The target is an N-acetyltransferase from a Trueperaceae bacterium.

Target sequence: MSRASSSSEPEVKHNPAQQRFEIVLEEGTAVLVYMKVGDTLIFHHTEVPEALEGKGLASLLAKTGLDFVRENHITAGALCPFVKGYVEKHPEYQDLIKLRH

Starting nanobody, numbered sequentially along the chain: QVQLVESGGRLVQTGGSLRLSCAASGDTSGIKFWGWFRQAPGKEREFVAAIIVSGGGPYYADSVAGRFTISRDNAKNTVALQMNSLKPEDTAIYYCAATVLIHGVGPKEYWGQGTQVTVSS

In silico complex, binder last:
């Protein structure tokens, strides 16, 4: 049971083989998908199953992905609408963003 | 499987224009992302422009914003990159890429072979 310790904040897993960050729950899987180009992760798709909406999962995915970019000293592209909006609300990540609308 | 083929790259003068095209074939029904990328000699591949099928975009790298336009054709299996006001620093191999969402497997990326754009001063 990989999520027992995270009842108030689900575990985000990084799946590098699938180029995504994911939260796997009984009701479905929320994902933040990227494409790695050089030293940049281009976040281009965020998907949260309808049954999991309204639980802050997309925000948790975005935070985890951007923190990963910072910790690994690389850059990000905020191409999907959710991550773009997240960075607008969380300016501490703006220095990581190489690609803009 | 998706196959992408770029076309339209050639030699042009500074200030000139080019239009690149990328044709997709095969099982294209799951494409969620179209992008143009480029790689200049001695550099890493970099993002140029993208369209997100779910309603995001178009998006551009800062270096090309206002000069390049990405668009999809009516057929939805072709994307184009209109490049205006070209500069020598735009010289690169240009690659088309698409991400397909495959049910039960997840997203998969496909890349074209590239098309050479050379901008002479």
């Amino acid at each position: 049971m990989s999520r027992a310790s995270s009842s108030s904040e689900p575990e985000v897993k990084h799946n590098p083989a699938q180029q995504r960050f994911e939260i796997v729950l009984e009701e479905g899987t929320a994902v933040l998908v990227y494409m790695k180009v050089g030293d940049t992760l281009i976040f281009h798709h965020t998907e949260v199953p309808e049954a999991l909406e309204g639980k802050g999962l997309a925000s948790l995915l975005a935070k985890t992905g951007l923190d990963f970019v910072r910790e690994n000293h690389i850059t990000a592209g905020a191409l999907c609408p959710f991550v773009k909006g997240y960075v607008e609300k969380h300016p501490e990540y703006q220095d990581l963003i190489k690609l803009r609308h | 499987q998706v196959q992408l083929v770029e076309s339209g790259g050639r030699l042009v003068q500074t200030g000139g224009s080019l239009r690149l095209s990328c044709a997709a074939s095969g099982d294209t029904s799951g494409i969620k992302f179209w992008g143009w990328f480029r790689q200049a000699p001695g550099k890493e591949r970099e993002f140029v422009a993208a369209i997100i099928v779910s309603g995001g975009g178009p998006y551009y790298a800062d270096s090309v914003a206002g000069r390049f336009t990405i668009s999809r054709d009516n057929a939805k299996n072709t994307v184009a990159l209109q490049m205006n006001s070209l500069k020598p620093e735009d010289t690169a191999i240009y690659y088309c890429a698409a991400t397909v969402l495959i049910h039960g497997v997840g997203p998969k990326e496909y890349w074209g072979q590239g098309t050479q754009v050379t901008v002479s001063s």

All structures and binding outcomes here are computed predictions, not measurements.

## Step 1: positions 33, 101 and 105

Problem: Binder F33, in CDR1, rests on target M35 and H44, while L101 and V105, in CDR3, graze target E47 and Q18. Is the interaction likely to be reinforced by F to W at position 33, L to M at 101 and V to I at 105?

Solution: Yes, likely reinforced, and this becomes the parent, the design that later steps edit. W33 adds contact with target L79 and a hydrogen bond to H44, binder M101 meets target H45, and I105 has no steady partner. The larger ring and flexible methionine may fill the interface better, though neither is tested alone.

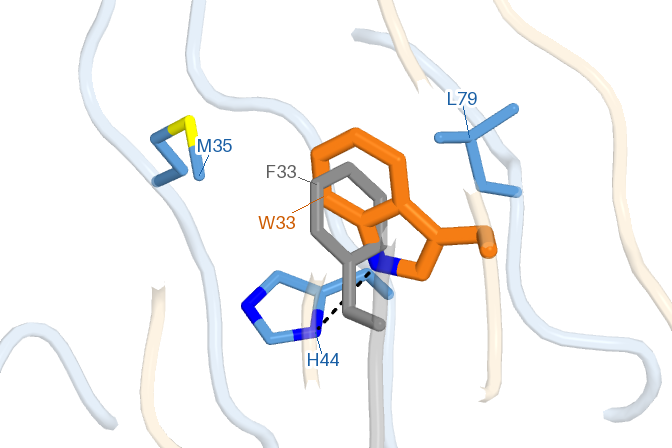
F to W at position 33 near target M35, H44 and L79, with the old side chain gray, the new one orange and target residues blue. Throughout, dashed lines are the polar contacts of just the one model drawn; some don't hold up in repeat predictions, and the text doesn't count them.

## Step 2: positions 107 and 109

Problem: In CDR3, P107 lies against target V33 and H45, and E109 touches M35 and hydrogen-bonds to H44. Predict how P to A at position 107 and E to K at 109 affect complex formation.

Solution: It is predicted to be strongly disfavoured, so the parent stays. No reliable binding arrangement emerges. Loosening the loop while reversing a charge may be responsible.

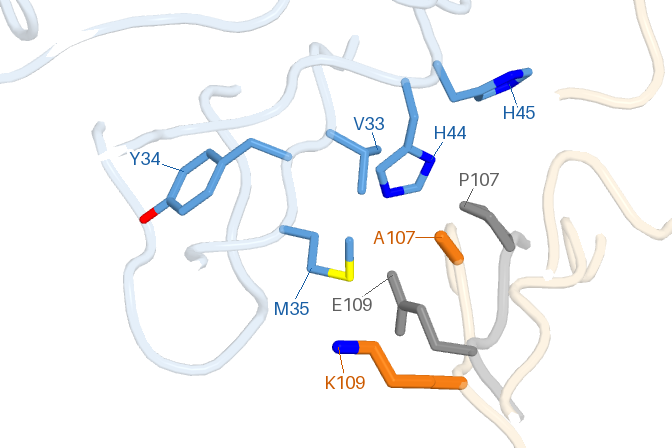
E to K at 109 and P to A at 107, with target V33, M35, H44 and H45.

## Step 3: positions 58, 59 and 99

Problem: In CDR2, P58 brushes target R100 and H101, and Y59 contacts L79 and H101 and hydrogen-bonds to K84. In CDR3, T99 touches target H44. Would P to Y at position 58, Y to M at 59 and T to R at 99 hurt binding?

Solution: Yes, it is predicted to hurt badly, and the parent is kept. The binder cannot be placed with confidence. A long arginine might crowd target H44, but the blame cannot be divided.

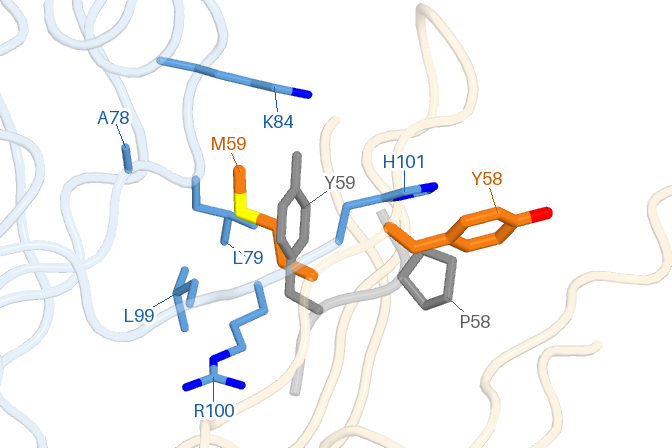
Y to M at 59 and P to Y at 58, with target L79, K84, R100 and H101.

## Step 4: positions 58, 59 and 107

Problem: Binder P58 and Y59 still sit by the target's C-terminal tail, and P107 by its V33 and H45. Are P to S at position 58, Y to F at 59 and P to E at 107 likely to reinforce the interaction?

Solution: No, likely severely undermined, and the replacements are dropped. The docking is again uncertain. Removing two prolines may loosen both loops, and phenylalanine lacks the hydroxyl for bonding to target K84.

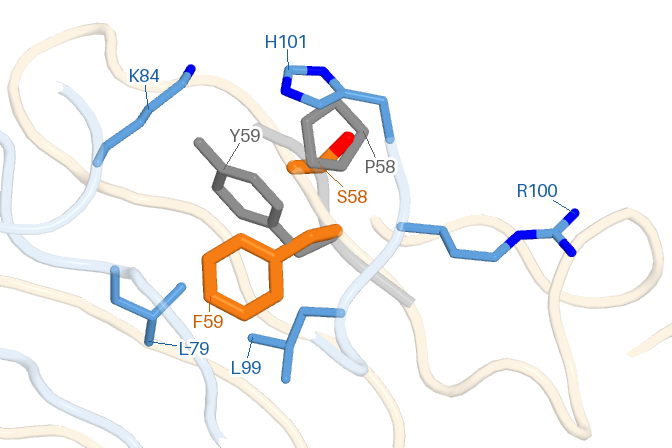
Y to F at 59 and P to S at 58, laid onto the parent's pose, near target L79, K84 and H101.

## Step 5: positions 58, 59 and 99

Problem: Binder P58 skims the target's tail, Y59 covers its L79 and T99 meets its H44. Predict the outcome of P to K at position 58, Y to V at 59 and T to E at 99.

Solution: Complex formation is predicted to be disfavoured, so the parent stands. The binder shifts: K58 makes only glancing contact, V59 meets target I42, L79 and L99, and E99 hydrogen-bonds to Q19. Binder W33 loses target H44, a cost the new contacts may not repay.

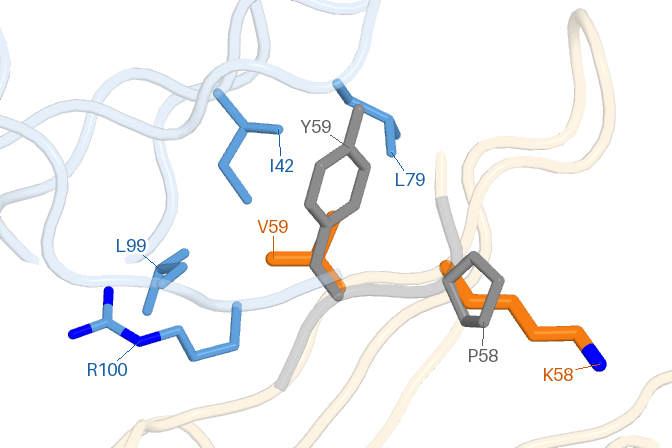
Y to V at 59 and P to K at 58, with the parent laid onto the new pose, near target I42, L79, L99 and R100.

## Step 6: positions 50, 59 and 109

Problem: A50, in CDR2, shares target L79 with Y59, while E109 reaches target M35 and H44. Would A to N at position 50, Y to L at 59 and E to D at 109 hurt how the binder sticks?

Solution: Yes, it is predicted to hurt, and the parent remains. No dependable placement is found. A polar amide may suit the greasy L79 poorly, and aspartate has less reach than glutamate.

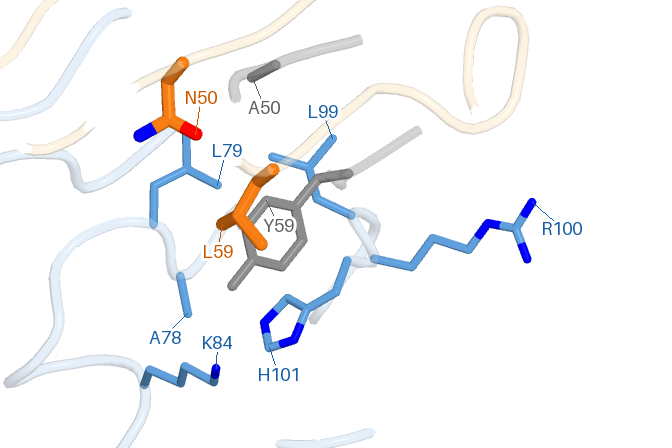
Y to L at 59 and A to N at 50, with target L79, K84, L99 and H101.

## Step 7: positions 33, 99 and 104

Problem: Binder W33 spans target M35, H44 and L79, T99 touches H44, and G104, in CDR3, has no steady partner. Is the interaction likely to be reinforced by W to L at position 33, T to V at 99 and G to S at 104?

Solution: No, likely left as is, and the parent is retained. L33 keeps only target L79, V99 still meets H44, and S104 stays free. Binder K32 gains hydrogen bonds to target H45 and the H44 backbone, perhaps offsetting the lost ring.

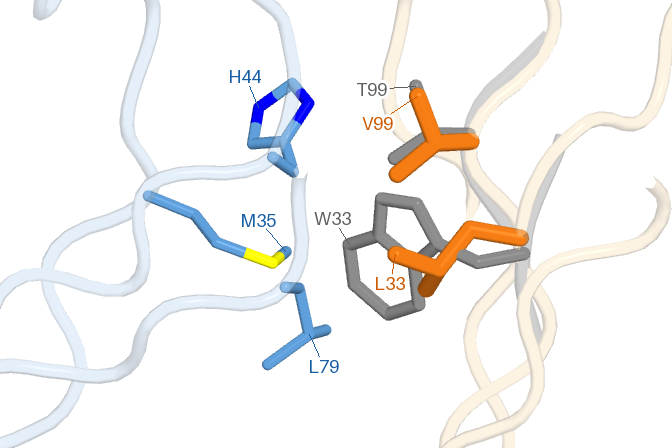
W to L at 33 and T to V at 99, with target M35, H44 and L79.

## Step 8: positions 32, 99 and 104

Problem: In the parent, K32 of CDR1 and G104 make no lasting contact, and T99 leans on target H44. Predict the outcome of K to H at position 32, T to V at 99 and G to P at 104.

Solution: Complex formation is predicted to be favoured, giving a new parent. H32 hydrogen-bonds to the backbone of target H44, V99 only grazes M35 and H44, and P104 has no steady contact. The new bond may anchor CDR1 while proline stiffens CDR3, but their shares are unknown.

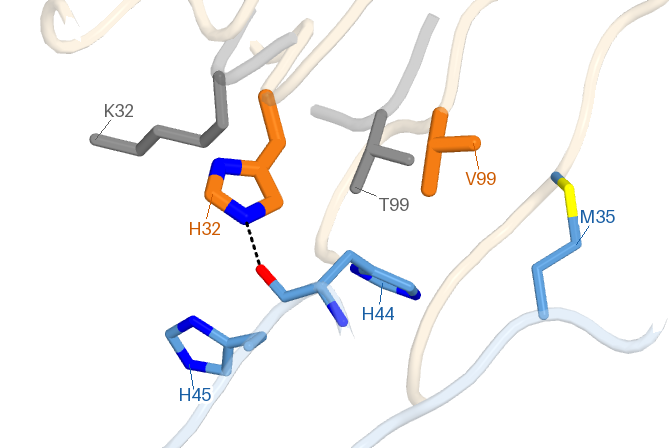
T to V at 99 and K to H at 32, with target M35, H44 and H45.

## Step 9: positions 52 and 101

Problem: I52, in CDR2, rests on target L79, and binder M101 on target H45. Would I to L at position 52 and M to L at 101 hurt binding?

Solution: No, likely no real effect, so the parent stays. Both leucines keep those partners, suggesting that similar hydrophobic side chains serve equally here.

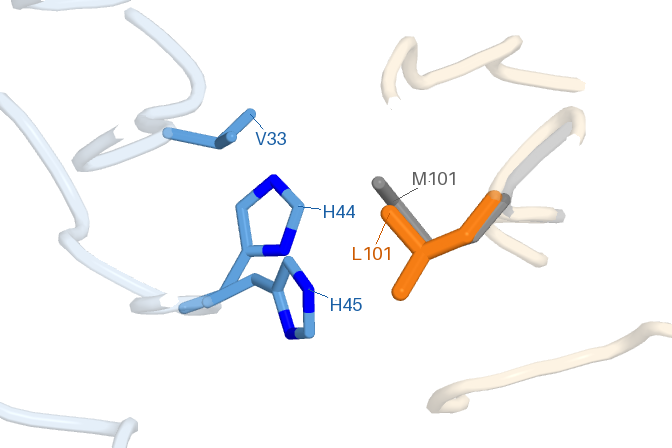
M to L at 101, with target V33, H44 and H45.

## Step 10: positions 59, 107 and 109

Problem: Binder Y59 now contacts target L79 and H101, P107 contacts V33, and E109 touches M35 and hydrogen-bonds to Q19. Are Y to L at position 59, P to K at 107 and E to P at 109 likely to reinforce the interaction?

Solution: No, likely about unchanged, and the parent is kept. L59 nestles among target G77, L79 and residues 99 to 101. P109 keeps M35, while K107 meets M35 and H44 and takes over the Q19 bond. Neither tyrosine nor glutamate seems indispensable when other contacts compensate.

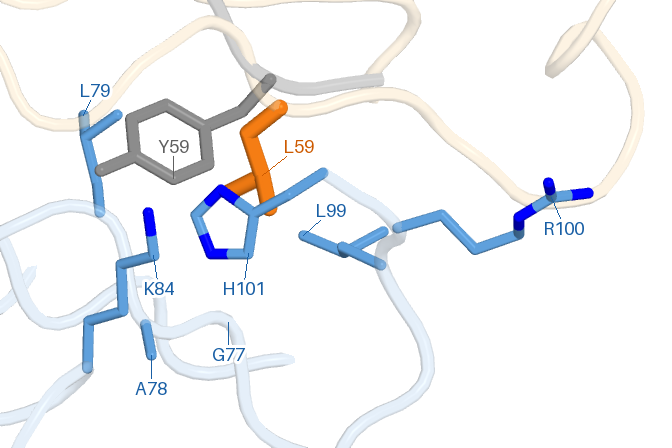
Y to L at 59, with target G77, L79, L99, R100 and H101.

## Step 11: positions 103 and 105

Problem: In CDR3, H103 hydrogen-bonds to target E47, and I105 has no steady partner. Predict the outcome of H to R at position 103 and I to F at 105.

Solution: Complex formation is predicted to be unaffected, and neither replacement is kept. R103 only brushes target E47 despite their opposite charges, and F105 skims Q18. This edge probably contributes little in this parent.

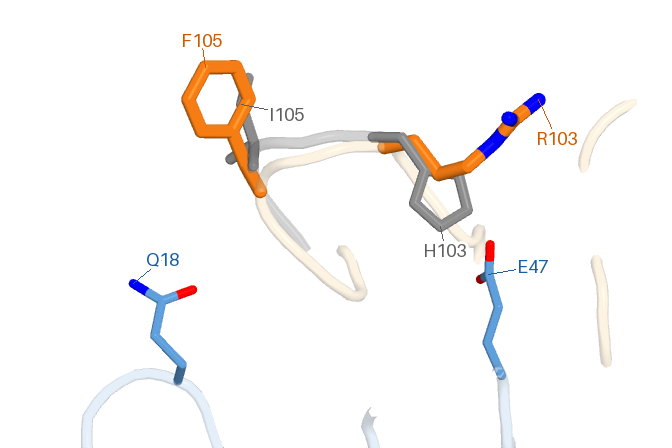
I to F at 105 and H to R at 103, with target Q18 and E47.

## Step 12: positions 58, 101 and 105

Problem: Binder P58 grazes target R100 and H101, binder M101 lies on target H45, and I105 is free. Would P to Y at position 58, M to Y at 101 and I to Q at 105 hurt binding?

Solution: Yes, it is predicted to hurt greatly, so the parent stands. All three keep much the same contacts, although the backbone of binder G57 loses a hydrogen bond to target H101. The contacts do not explain so large a drop.

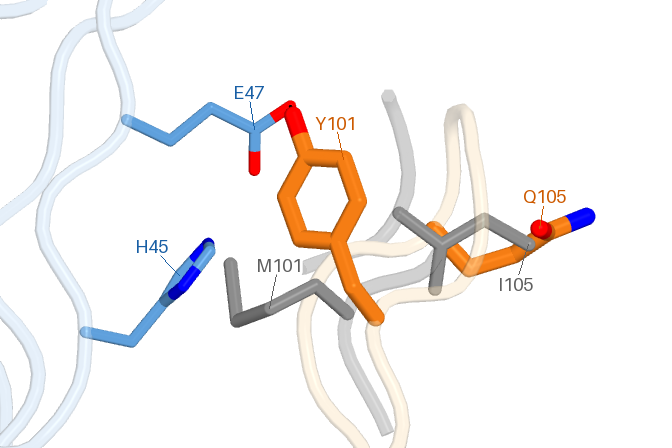
M to Y at 101 and I to Q at 105, with the parent laid onto the new pose, near target H45 and E47.

## Step 13: positions 50 and 57

Problem: In CDR2, A50 touches target L79, and the G57 backbone bonds to target H101. Is the interaction likely to be reinforced by A to F at position 50 and G to Y at 57?

Solution: No, likely severely undermined, and both are discarded. F50 reaches target I42, L79 and L99, and Y57 lies against and hydrogen-bonds to H101, which binder Y59 loses. Despite the added contacts, two large rings may crowd or distort CDR2.

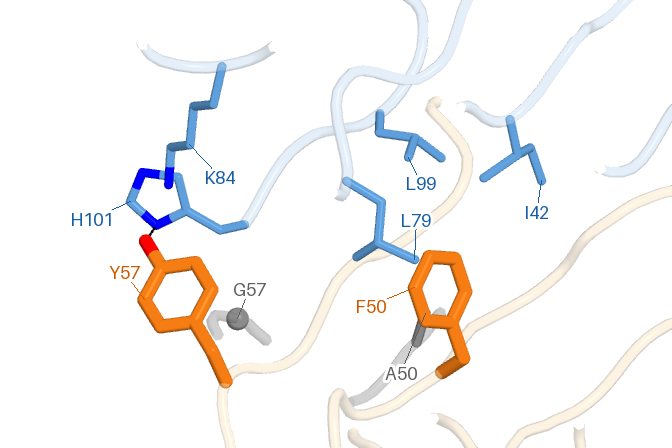
A to F at 50 and G to Y at 57, with target I42, L79, L99 and H101.

## Step 14: positions 102 and 107

Problem: In CDR3, I102 has no lasting contact and P107 rests on target V33. Predict the outcome of I to P at position 102 and P to S at 107.

Solution: Complex formation is predicted to be favoured, and this becomes the parent. S107 hydrogen-bonds to target H44 and, through its backbone, to Q18 and Q19. Binder W33 and F37 also gain target I42. Serine offers a hydroxyl and a backbone NH that proline lacks, while P102, still without a partner, may brace the loop.

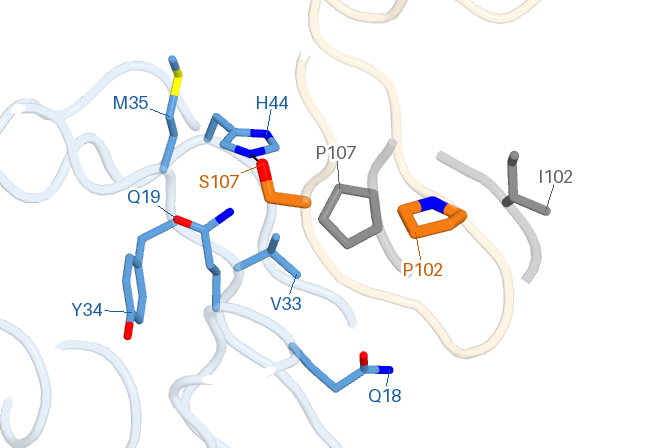
P to S at 107 and I to P at 102, with target Q18, Q19, V33 and H44.

## Step 15: positions 58, 108 and 109

Problem: Binder P58 skims the target's tail, K108 in CDR3 is free, and E109 bonds to target Q19 and touches M35. Would P to T at position 58, K to Y at 108 and E to N at 109 hurt binding?

Solution: Yes, it is predicted to hurt, and the parent remains. T58 grazes target H101, Y108 finds no partner, and N109 keeps M35 but loses Q19. Binder S107 also loses its bond to target Q18, so the polar network may be fraying.

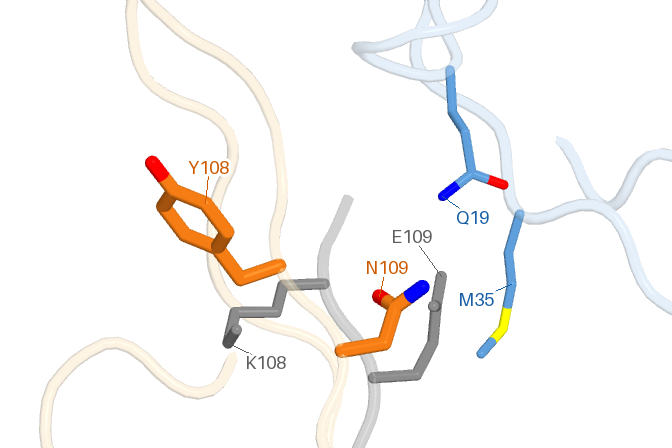
E to N at 109 and K to Y at 108, with target Q19 and M35.

## Step 16: positions 57, 58 and 105

Problem: Binder G57 and P58 brush the target's tail, while I105 now lies on target V31 and bonds through its backbone to R20. Are G to L at position 57, P to H at 58 and I to E at 105 likely to reinforce the interaction?

Solution: No, likely undermined, so the parent stays. L57 and H58 remain peripheral, E105 loses both partners, and S107 loses its backbone bonds to target Q18 and Q19. A charge beside the nonpolar V31 may pull CDR3 away.

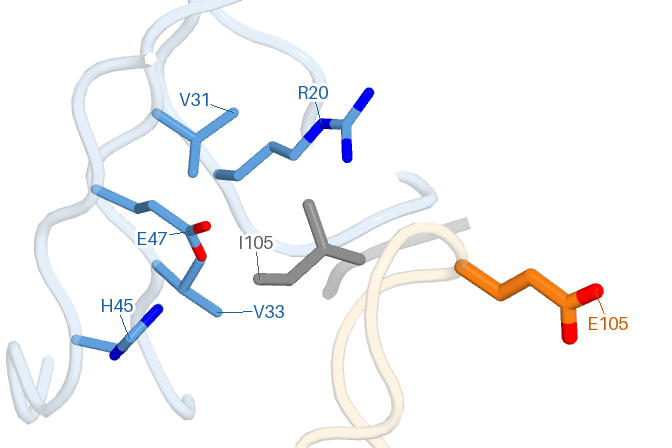
I to E at 105, with target R20, V31 and V33.

## Step 17: positions 57, 59 and 107

Problem: Binder G57 grazes target H101, Y59 contacts L79 and H101, and S107 bonds to Q18, Q19 and H44. Predict the outcome of G to D at position 57, Y to F at 59 and S to G at 107.

Solution: Complex formation is predicted to be strongly disfavoured, and the parent is kept. D57 meets target H101, F59 keeps only L79, and G107 merely brushes V33. Losing the serine's hydrogen bonds is a plausible cause, though not an isolated one.

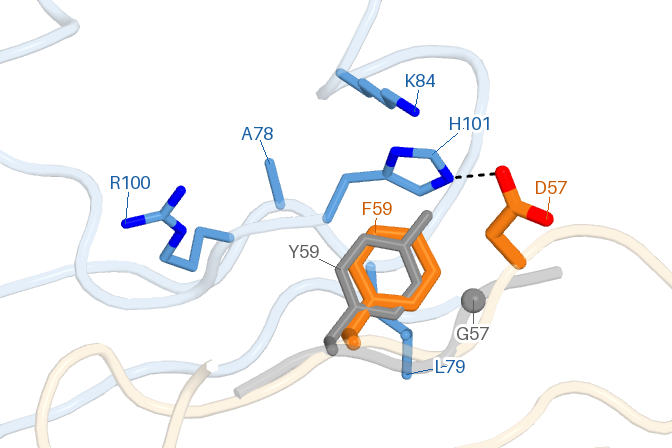
Y to F at 59 and G to D at 57, with target L79, K84, R100 and H101.

## What the target wants

The best design comes from step 14 and carries the replacements of steps 1, 8 and 14. It is predicted to bind far better than the start, with moderate confidence in the interface.

Final sequence: QVQLVESGGRLVQTGGSLRLSCAASGDTSGIHWWGWFRQAPGKEREFVAAIIVSGGGPYYADSVAGRFTISRDNAKNTVALQMNSLKPEDTAIYYCAAVVMPHPIGSKEYWGQGTQVTVSS

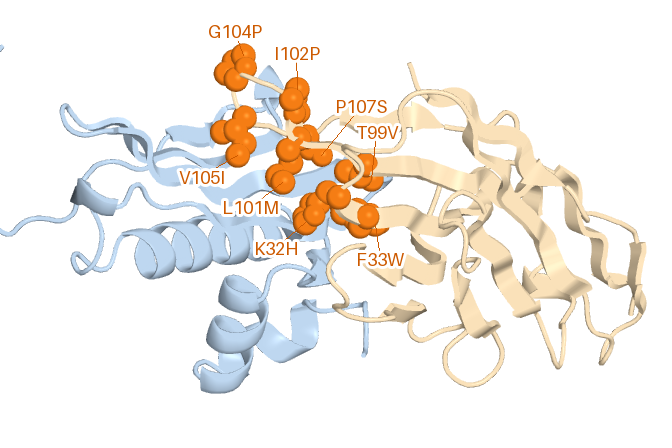
The whole final complex, with the target pale blue, the binder pale orange and side chains that differ from the start as orange spheres.

The predictions favor hydrophobic cover for target M35, V37, I42, L79 and L99, supplied by binder W33, F37, F47, a small A50, an aliphatic residue at 52 and Y59. Around target H44, Q18 and Q19 they favor hydrogen-bonding partners: binder H32, S107 and E109. Methionine or leucine at binder 101 suits target H45, I105 suits V31, and framework D62 pairs with target R100. Prolines at binder 102 and 104 accompany gains, perhaps by shaping CDR3.

The predictions argue against bulky or polar residues at binder 50, a charge at 99 or 105, and glycine at 107. Every variant that replaces G57 or P58 fares worse, although both touch the target only lightly. Since replacements always come in groups, these preferences remain inferences.